The target is an archaeal RelE/ParE family toxin from a type II toxin-antitoxin system: MTKYEIYLEHRAAKQLRRLRGEIQSRIVESLRILGEHGFTARLNIKKLRGYRNHYRLRIGEYRILFEFVRPRRIIVYAILHRRRAYSTDVDKAT

The starting binder is a nanobody of 122 residues: EVQLVESGGGLVQAGGSLRLFCAASGFTFSSYVMAWLRQAPGKRREWVAMISKYGDTSYADSVKDRFTISRDNAKNTVSLQMNSLKPEDTAIYFCAASEIFGEYIEKVADHWGQGTQVTVSS

Folding the sequences together gives this model.
């Protein structure tokens, strides 16, 4: 039984397609875990400061930005390399 | 054993309609995103329509307002009503199940059917 439904917005899907297969697989598997088990300690998730219900999941050099939309939806809106994510909110989320 | 079995394909004249059906077994149907994808001759497989486990739908621009996806969790079926068919809709249509909703579904779908041929003649 899945806890949340994972939605990939158009931009995030395009960003995922451009990545190497190894990192793509790691990101997809982490999203499956997030959908099946929720905000589990197995995942490196932090809440983004200054944003309502926005989070960042870290996989290696990449940041997966998502919004939690109650009661059961996770909307992934960006997949960014650490270097291209120069927002202090992304790297300093609480 | 997981099975997705498509039916309802065939030959139809342009402007006509077809309804495709997909019967699912061997997994918890109500926990999956269901989708229809198609592959035309010489083309990559592309998503056409998808429906979340909560009933949210999304359509490729090329079929929007002509195709309607629906699901029946009690019967473990998903269907695709195809209206105003055009020759460019000619393809093998596949039913798929996925844990992730979105435009990357052709790469992340967990289960696939064998496909049903739809041919639209001019």
């Amino acid at each position: 039984m899945t806890k949340y439904e994972i939605y990939l917005e158009h931009r995030a899907a395009k960003q995922l397609r451009r990545l190497r297969g190894e990192i793509q697989s790691r990101i997809v598997e982490s999203l499956r875990i997030l959908g099946e088990h929720g905000f589990t300690a197995r995942l490196n998730i932090k809440k983004l400061r200054g944003y309502r219900n926005h989070y960042r999941l870290r996989i290696g050099e990449y940041r997966i930005l998502f919004e939690f939309v109650r009661p059961r939806r996770i909307i992934v809106y960006a997949i960014l390399h650490r270097r291209r994510a120069y927002s202090t909110d992304v790297d300093k989320a609480t | 054993e997981v099975q997705l079995v498509e039916s309802g394909g065939g030959l139809v004249q342009a402007g006509g309609s077809l309804r495709l059906f997909c019967a699912a077994s061997g997994f918890t149907f109500s926990s999956y995103v269901m989708a229809w994808l198609r592959q035309a001759p010489g083309k990559r497989r592309e998503w056409v329509a998808m429906i979340s486990k909560y009933g949210d739908t999304s359509y490729a621009d090329s079929v929007k307002d002509r195709f309607t996806i629906s699901r029946d969790n009690a019967k473990n079926t998903v269907s695709l009503q195809m209206n105003s068919l055009k020759p460019e809709d000619t393809a093998i249509y596949f039913c798929a199940a996925s844990e992730i909703f979105g435009e990357y579904i052709e790469k992340v779908a967990d289960h696939w059917g064998q496909g049903t041929q739809v041919t639209v003649s001019s």

The site combines a strand of the target, E5 to L8, with helices that carry L16, R17, V28 and R32. The nanobody's CDR2 loop sits by target E5 and Y7, while CDR3 pairs with the strand's backbone and reaches across to the helices. Residues are numbered sequentially along each chain, not by an antibody scheme.

All structures and effects on binding here are computed predictions, plausible but unmeasured. Each variant is built on the best design so far, called the working design, and compared with it.

## S52D

In CDR2, S52 hydrogen-bonds to target E5. Changing it to aspartate is computed to be unfavorable, and the variant cannot be placed reliably on the target. A likely cause is that a hydrogen bond donor gives way to a negative charge beside a glutamate.

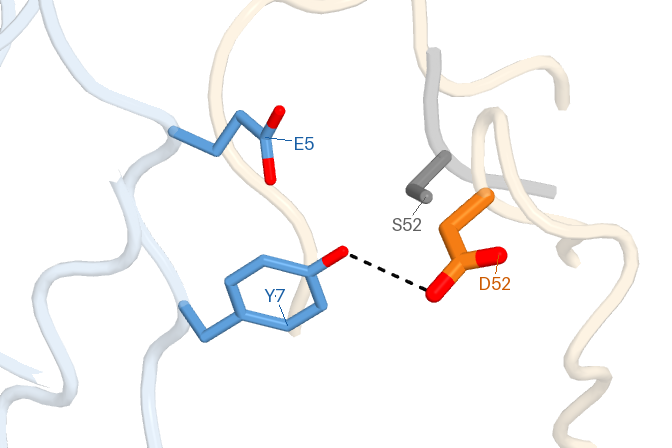
S52D beside target E5 and Y7, with the old side chain in gray, the new one in orange and target residues in blue. Dashes in these pictures mark polar contacts in a single prediction; the text goes by what most predictions agree on, which may be fewer bonds.

## Y54N

Y54, also in CDR2, rests against target E5 and R72 and hydrogen-bonds to R72. With asparagine here, predicted binding is about the same, so the working design keeps tyrosine. N54 hydrogen-bonds to E5, which may offset the lost contacts.

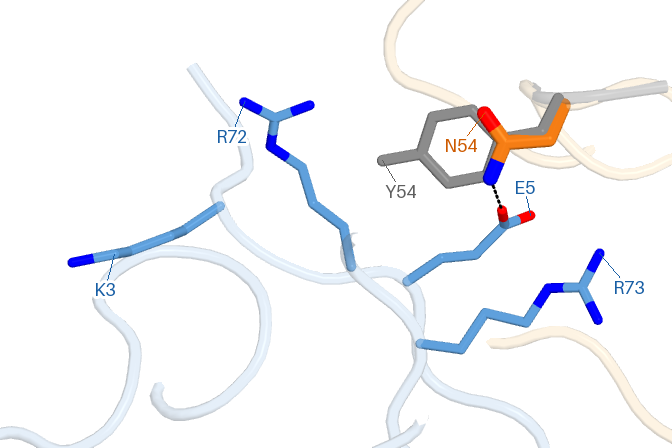
Y54N with target K3, E5, R72 and R73.

## I100F

This change puts phenylalanine where CDR3's I100 nestles against target I6 and L8. The variant is a poorer predicted binder, with no dependable binding geometry. Both side chains are hydrophobic, so the ring's size or shape is probably the trouble.

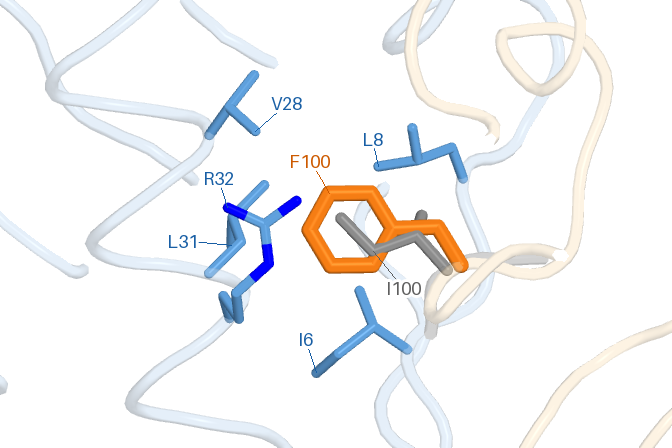
I100F among target I6, L8, V28, L31 and R32.

## S52H

Histidine replaces the serine that hydrogen-bonds to target E5. The result is expected to be a weaker binder, and its placement is uncertain. Histidine can donate a hydrogen bond too, but like aspartate it is larger than serine, suggesting that space here is tight.

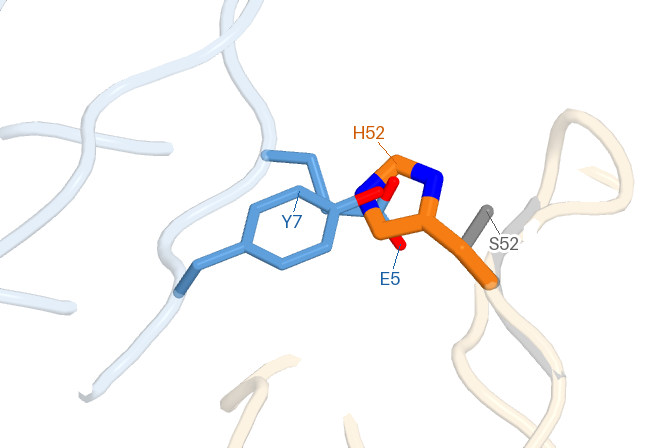
S52H laid onto the working design's pose, near target E5 and Y7.

## F101Y

In CDR3, F101 forms backbone-to-backbone hydrogen bonds with target I6 and L8 and lies against Y7. Adding a hydroxyl to make tyrosine is computed to be unfavorable. No trustworthy complex emerges, but the ring's tip may lack room or a partner for a polar group.

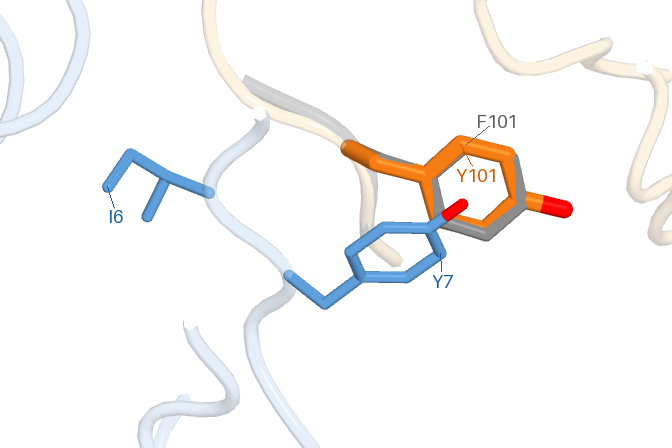
F101Y next to target I6 and Y7.

## Y54S

Serine takes the place of the tyrosine that contacts target E5 and R72. This variant is a better predicted binder and becomes the working design. S54 hydrogen-bonds to E5, and the binder's S52 and D56 now press against target Y7. Asparagine also reaches E5 without a net gain, so serine's advantage may be its small size, which could let the loop settle closer.

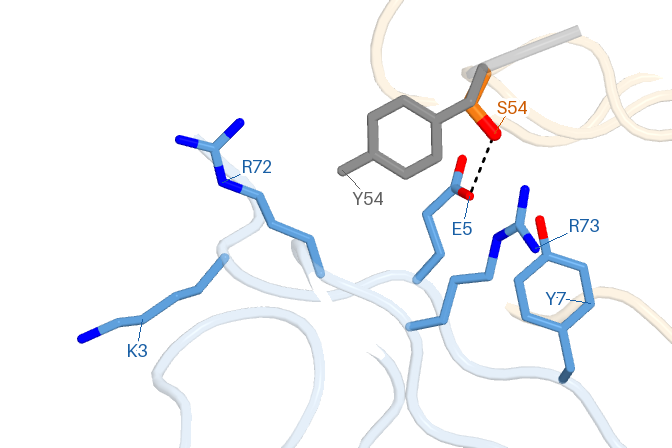
Y54S with target K3, E5, Y7, R72 and R73.

## Y104P

CDR3's Y104 leans on L16 and R17 in a target helix and hydrogen-bonds to target Q24. With proline here, the nanobody is expected to be a much weaker binder. Its position on the target is unresolved. Proline removes the aromatic ring and restricts the backbone, and either could be costly.

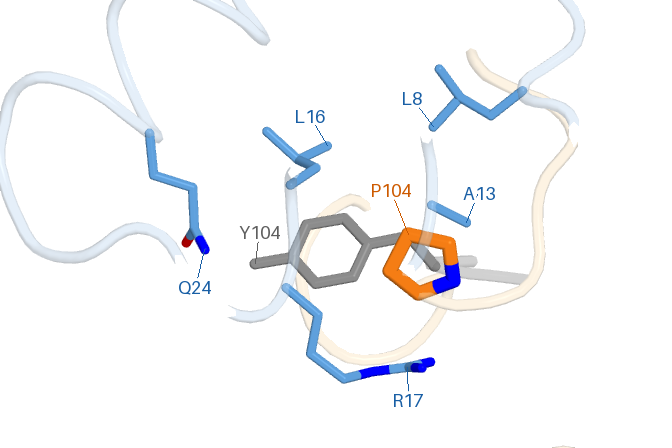
Y104P facing target L8, A13, L16, R17 and Q24.

## I100G

Glycine removes the side chain that I100 sets against target I6 and L8. The change is computed to be strongly unfavorable, leaving no reliable pose. It probably sacrifices hydrophobic contact and loosens the loop right beside the backbone pairing.

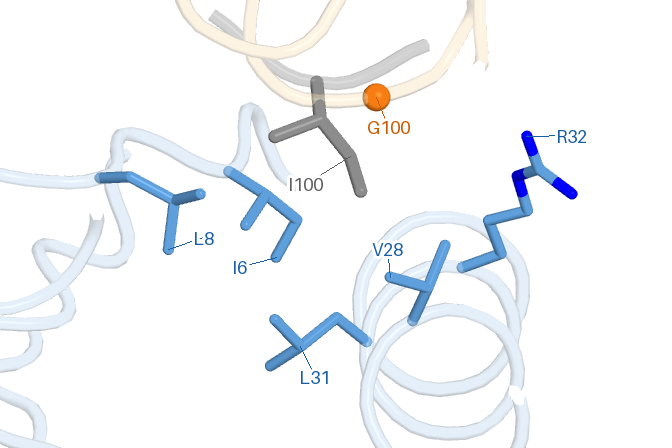
I100G overlaid on the working design's pose, with target I6, L8, V28, L31 and R32.

## F101M

Methionine offers a flexible hydrophobic chain in place of the F101 ring that meets target Y7. The variant is a far poorer predicted binder and does not dock convincingly. Hydrophobicity alone seems insufficient, perhaps because a flat, rigid ring fits Y7 better.

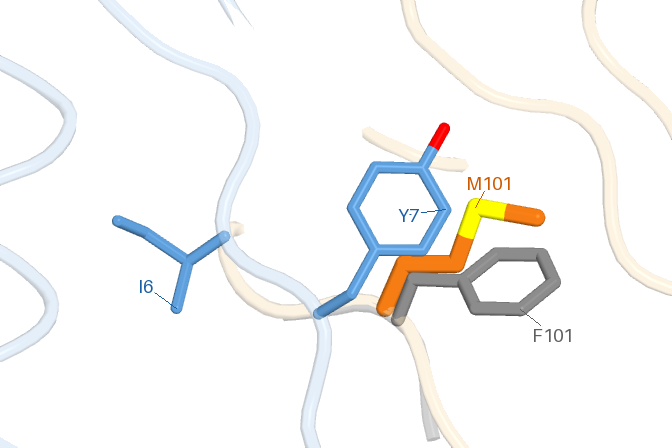
F101M alongside target I6 and Y7.

## K53S

In CDR2, K53 hydrogen-bonds to target T2, touches E5 and bonds to E5 through its own backbone. Changing it to serine is computed to be strongly favorable, and K53S joins Y54S in the working design.

S53 makes a side-chain hydrogen bond to E5. Giving up a positive charge near a glutamate might look costly, but a short hydroxyl side chain may engage E5 with less crowding and less loss of flexibility than lysine.

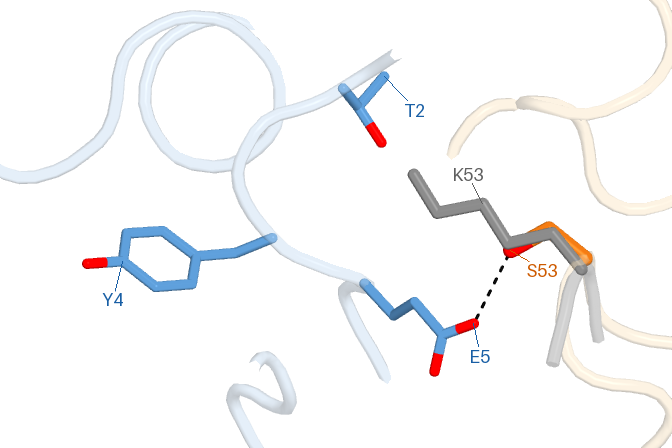
K53S near target T2, Y4 and E5.

## F101I

Isoleucine replaces F101, which pairs with the target strand and contacts its Y7. A much weaker binder is expected, and the model settles on no clear arrangement. Isoleucine generally suits strands, but its branched shape probably cannot reproduce the ring's contact.

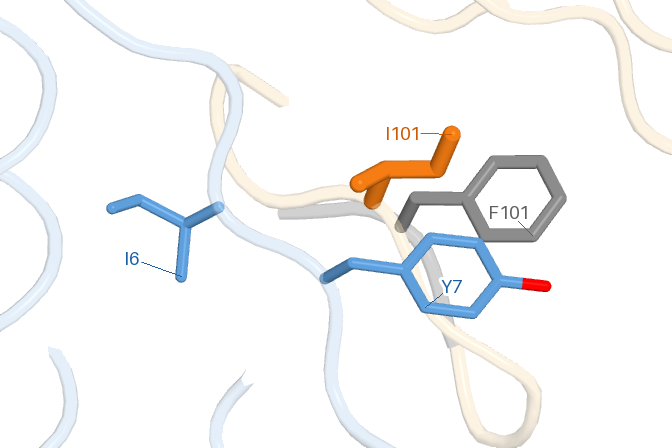
F101I beside target I6 and Y7.

## Y104D

This change puts aspartate in place of the tyrosine lying along target L16 and R17. It is computed to be highly unfavorable. Although a salt bridge with R17 is conceivable, no credible pose supports one. A short carboxylate apparently cannot replace the ring's broad surface.

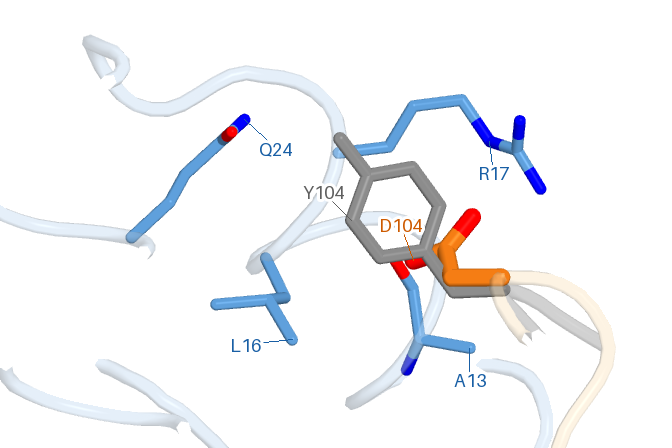
Y104D superimposed on the working design's pose, with target A13, L16, R17 and Q24.

## S54N

In the working design, S54 now hydrogen-bonds to target E5 and Y7, and its backbone also bonds to E5. Asparagine here gives a far poorer predicted binder.

N54 retains only a side-chain bond to E5. Over in CDR3, E99 loses contact with target R32, and I100 with target L31, hinting that the larger residue shifts the whole nanobody. Asparagine ties with tyrosine in the starting design, but serine in this remodelled loop sets a higher bar.

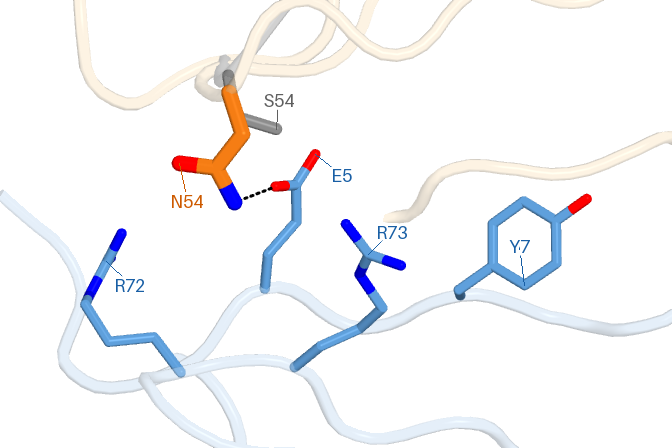
S54N among target E5, Y7, R72 and R73.

## V108Y

CDR3's V108 touches target V28, and its backbone hydrogen-bonds to target R32. The tyrosine variant is expected to be a stronger binder, and the change is carried forward.

Y108 keeps both contacts and also reaches target L8 and L16, probably covering hydrophobic surface that valine cannot. The binder's Y104 trades target L16 and Q24 for A13 and K14, and its E106 loses a salt bridge with target R17. The added packing appears to outweigh those losses.

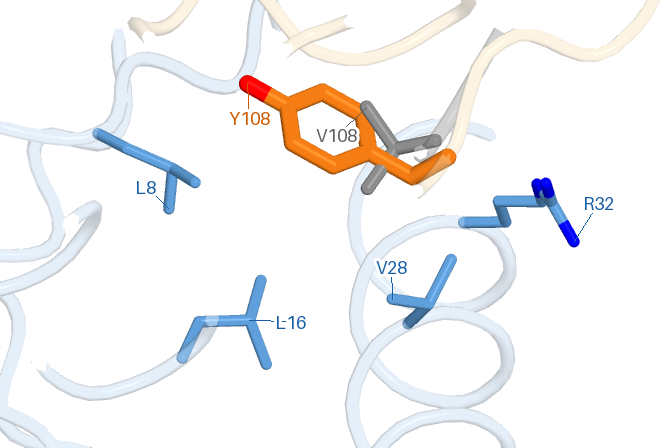
V108Y with target L8, L16, V28 and R32.

## F101V

Valine puts a small, branched side chain where F101 lies against target Y7. This is computed to be very unfavorable, and the binding geometry becomes uncertain. As with isoleucine and methionine, losing the ring is the likely cause.

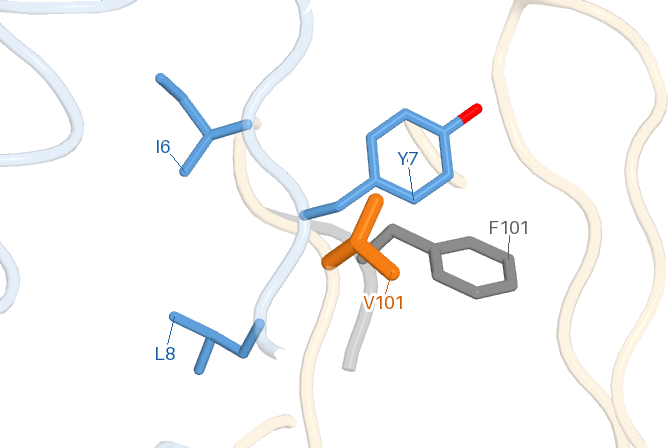
F101V laid onto the working design's pose, by target I6, Y7 and L8.

## E99R

E99 in CDR3 contacts target R32 and E36, bringing its negative charge close to that of E36. Reversing the charge with arginine is computed to be roughly neutral, so E99 stays. R99 forms a salt bridge with E36 but still touches R32, so it may simply exchange one repulsion for another.

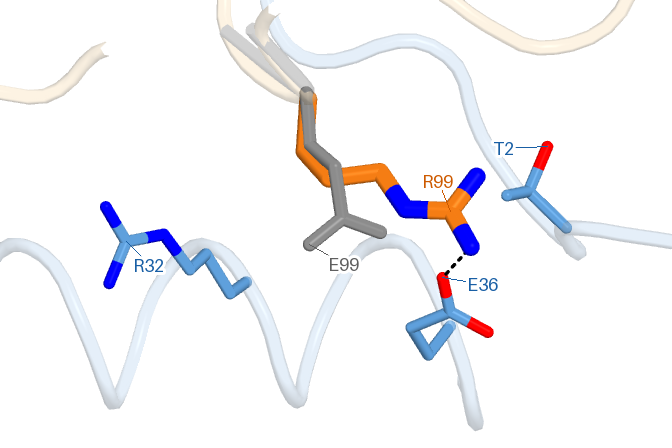
E99R near target T2, R32 and E36.

## Y108W

Tryptophan replaces the tyrosine that spans target L8, L16 and V28. The variant is a comparable predicted binder, and the working design keeps Y108. W108 touches the same residues and preserves the backbone bond to target R32, suggesting that either ring covers this patch adequately.

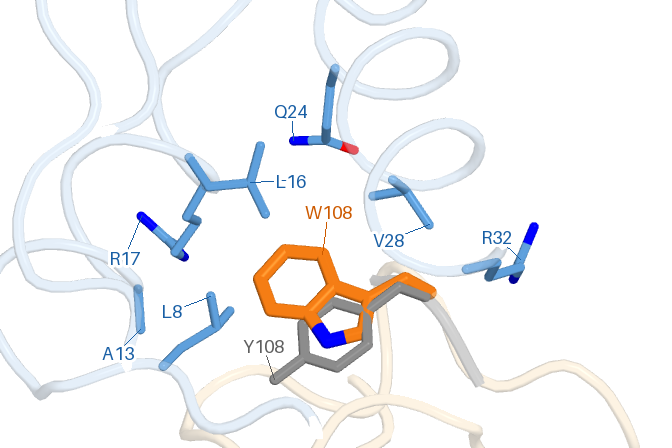
Y108W amid target residues including L8, L16, V28 and R32.

## Y104K

Y104 now rests on target A13, K14 and R17. Changing it to lysine yields a far poorer predicted binder with no well-defined pose. Repulsion from K14 and R17 may contribute, but proline and aspartate fare badly too, so the missing ring is the simpler explanation.

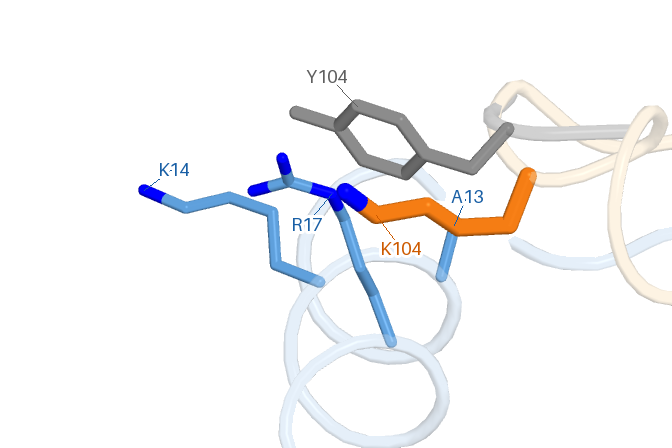
Y104K overlaid on the working design's pose, with target A13, K14 and R17.

## F101W

Tryptophan enlarges the ring of F101, which contacts target Y7 while its backbone pairs with I6 and L8. The variant is expected to be a much weaker binder.

W101 keeps these interactions, and the binder's K107 gains contact with target R17. In CDR2, however, S52 and D56 no longer touch Y7, and S54 loses its hydrogen bond to it. The larger ring probably disturbs the way the two loops share this tyrosine.

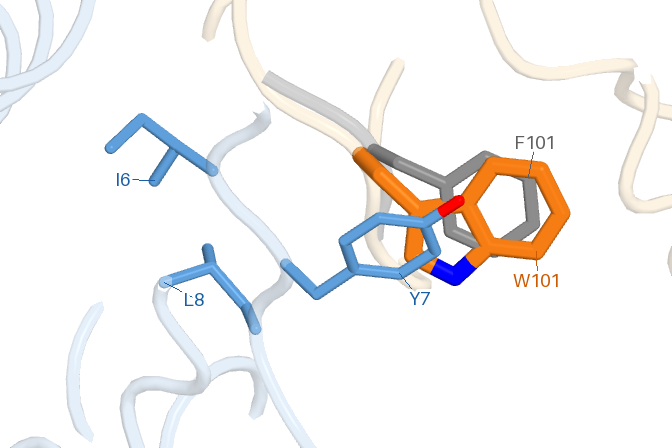
F101W against target I6, Y7 and L8.

## The final design and what the target wants

The best design carries K53S+Y54S+V108Y and is a far better predicted binder than the start, with a confidently modelled interface.

Its sequence is: EVQLVESGGGLVQAGGSLRLFCAASGFTFSSYVMAWLRQAPGKRREWVAMISSSGDTSYADSVKDRFTISRDNAKNTVSLQMNSLKPEDTAIYFCAASEIFGEYIEKYADHWGQGTQVTVSS

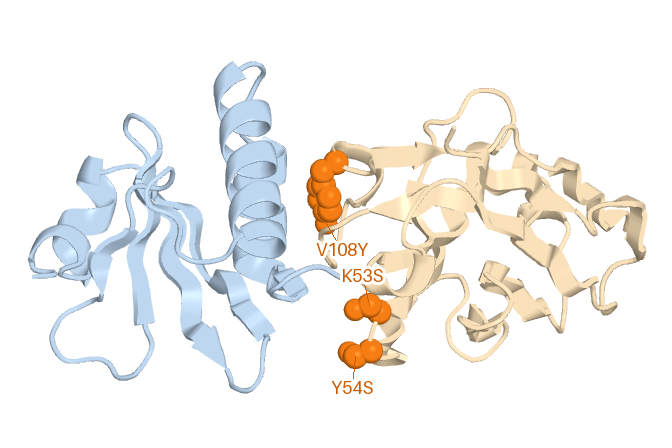
The whole final complex, with the target in pale blue, the binder in pale orange and the side chains of K53S+Y54S+V108Y as orange spheres.

Along the target strand, the predictions favor backbone pairing with I6 and L8, supported by closely fitted side chains. Binder position 100 prefers isoleucine, which meets target I6, L8 and L31, over glycine or phenylalanine. Position 101 prefers phenylalanine against target Y7 over every aliphatic or aromatic replacement tried.

Around target E5 and Y7, they favor small hydrogen-bonding residues, with serine at binder positions 52, 53 and 54. On the helices they favor aromatic surface: tyrosine at 104, and tyrosine or tryptophan at 108. Salt bridges from binder D56 to target R73 and from binder D110 to target R32 are present in both the starting and final models, as is binder E103's hydrogen bond to target H10, though no variant tests them.

The predictions argue against bulk at binder positions 52 to 54, a negative charge at 52, reshaping 100 or 101, and removing the ring at 104. Reversing the charge at 99, between oppositely charged target residues, brings no expected gain.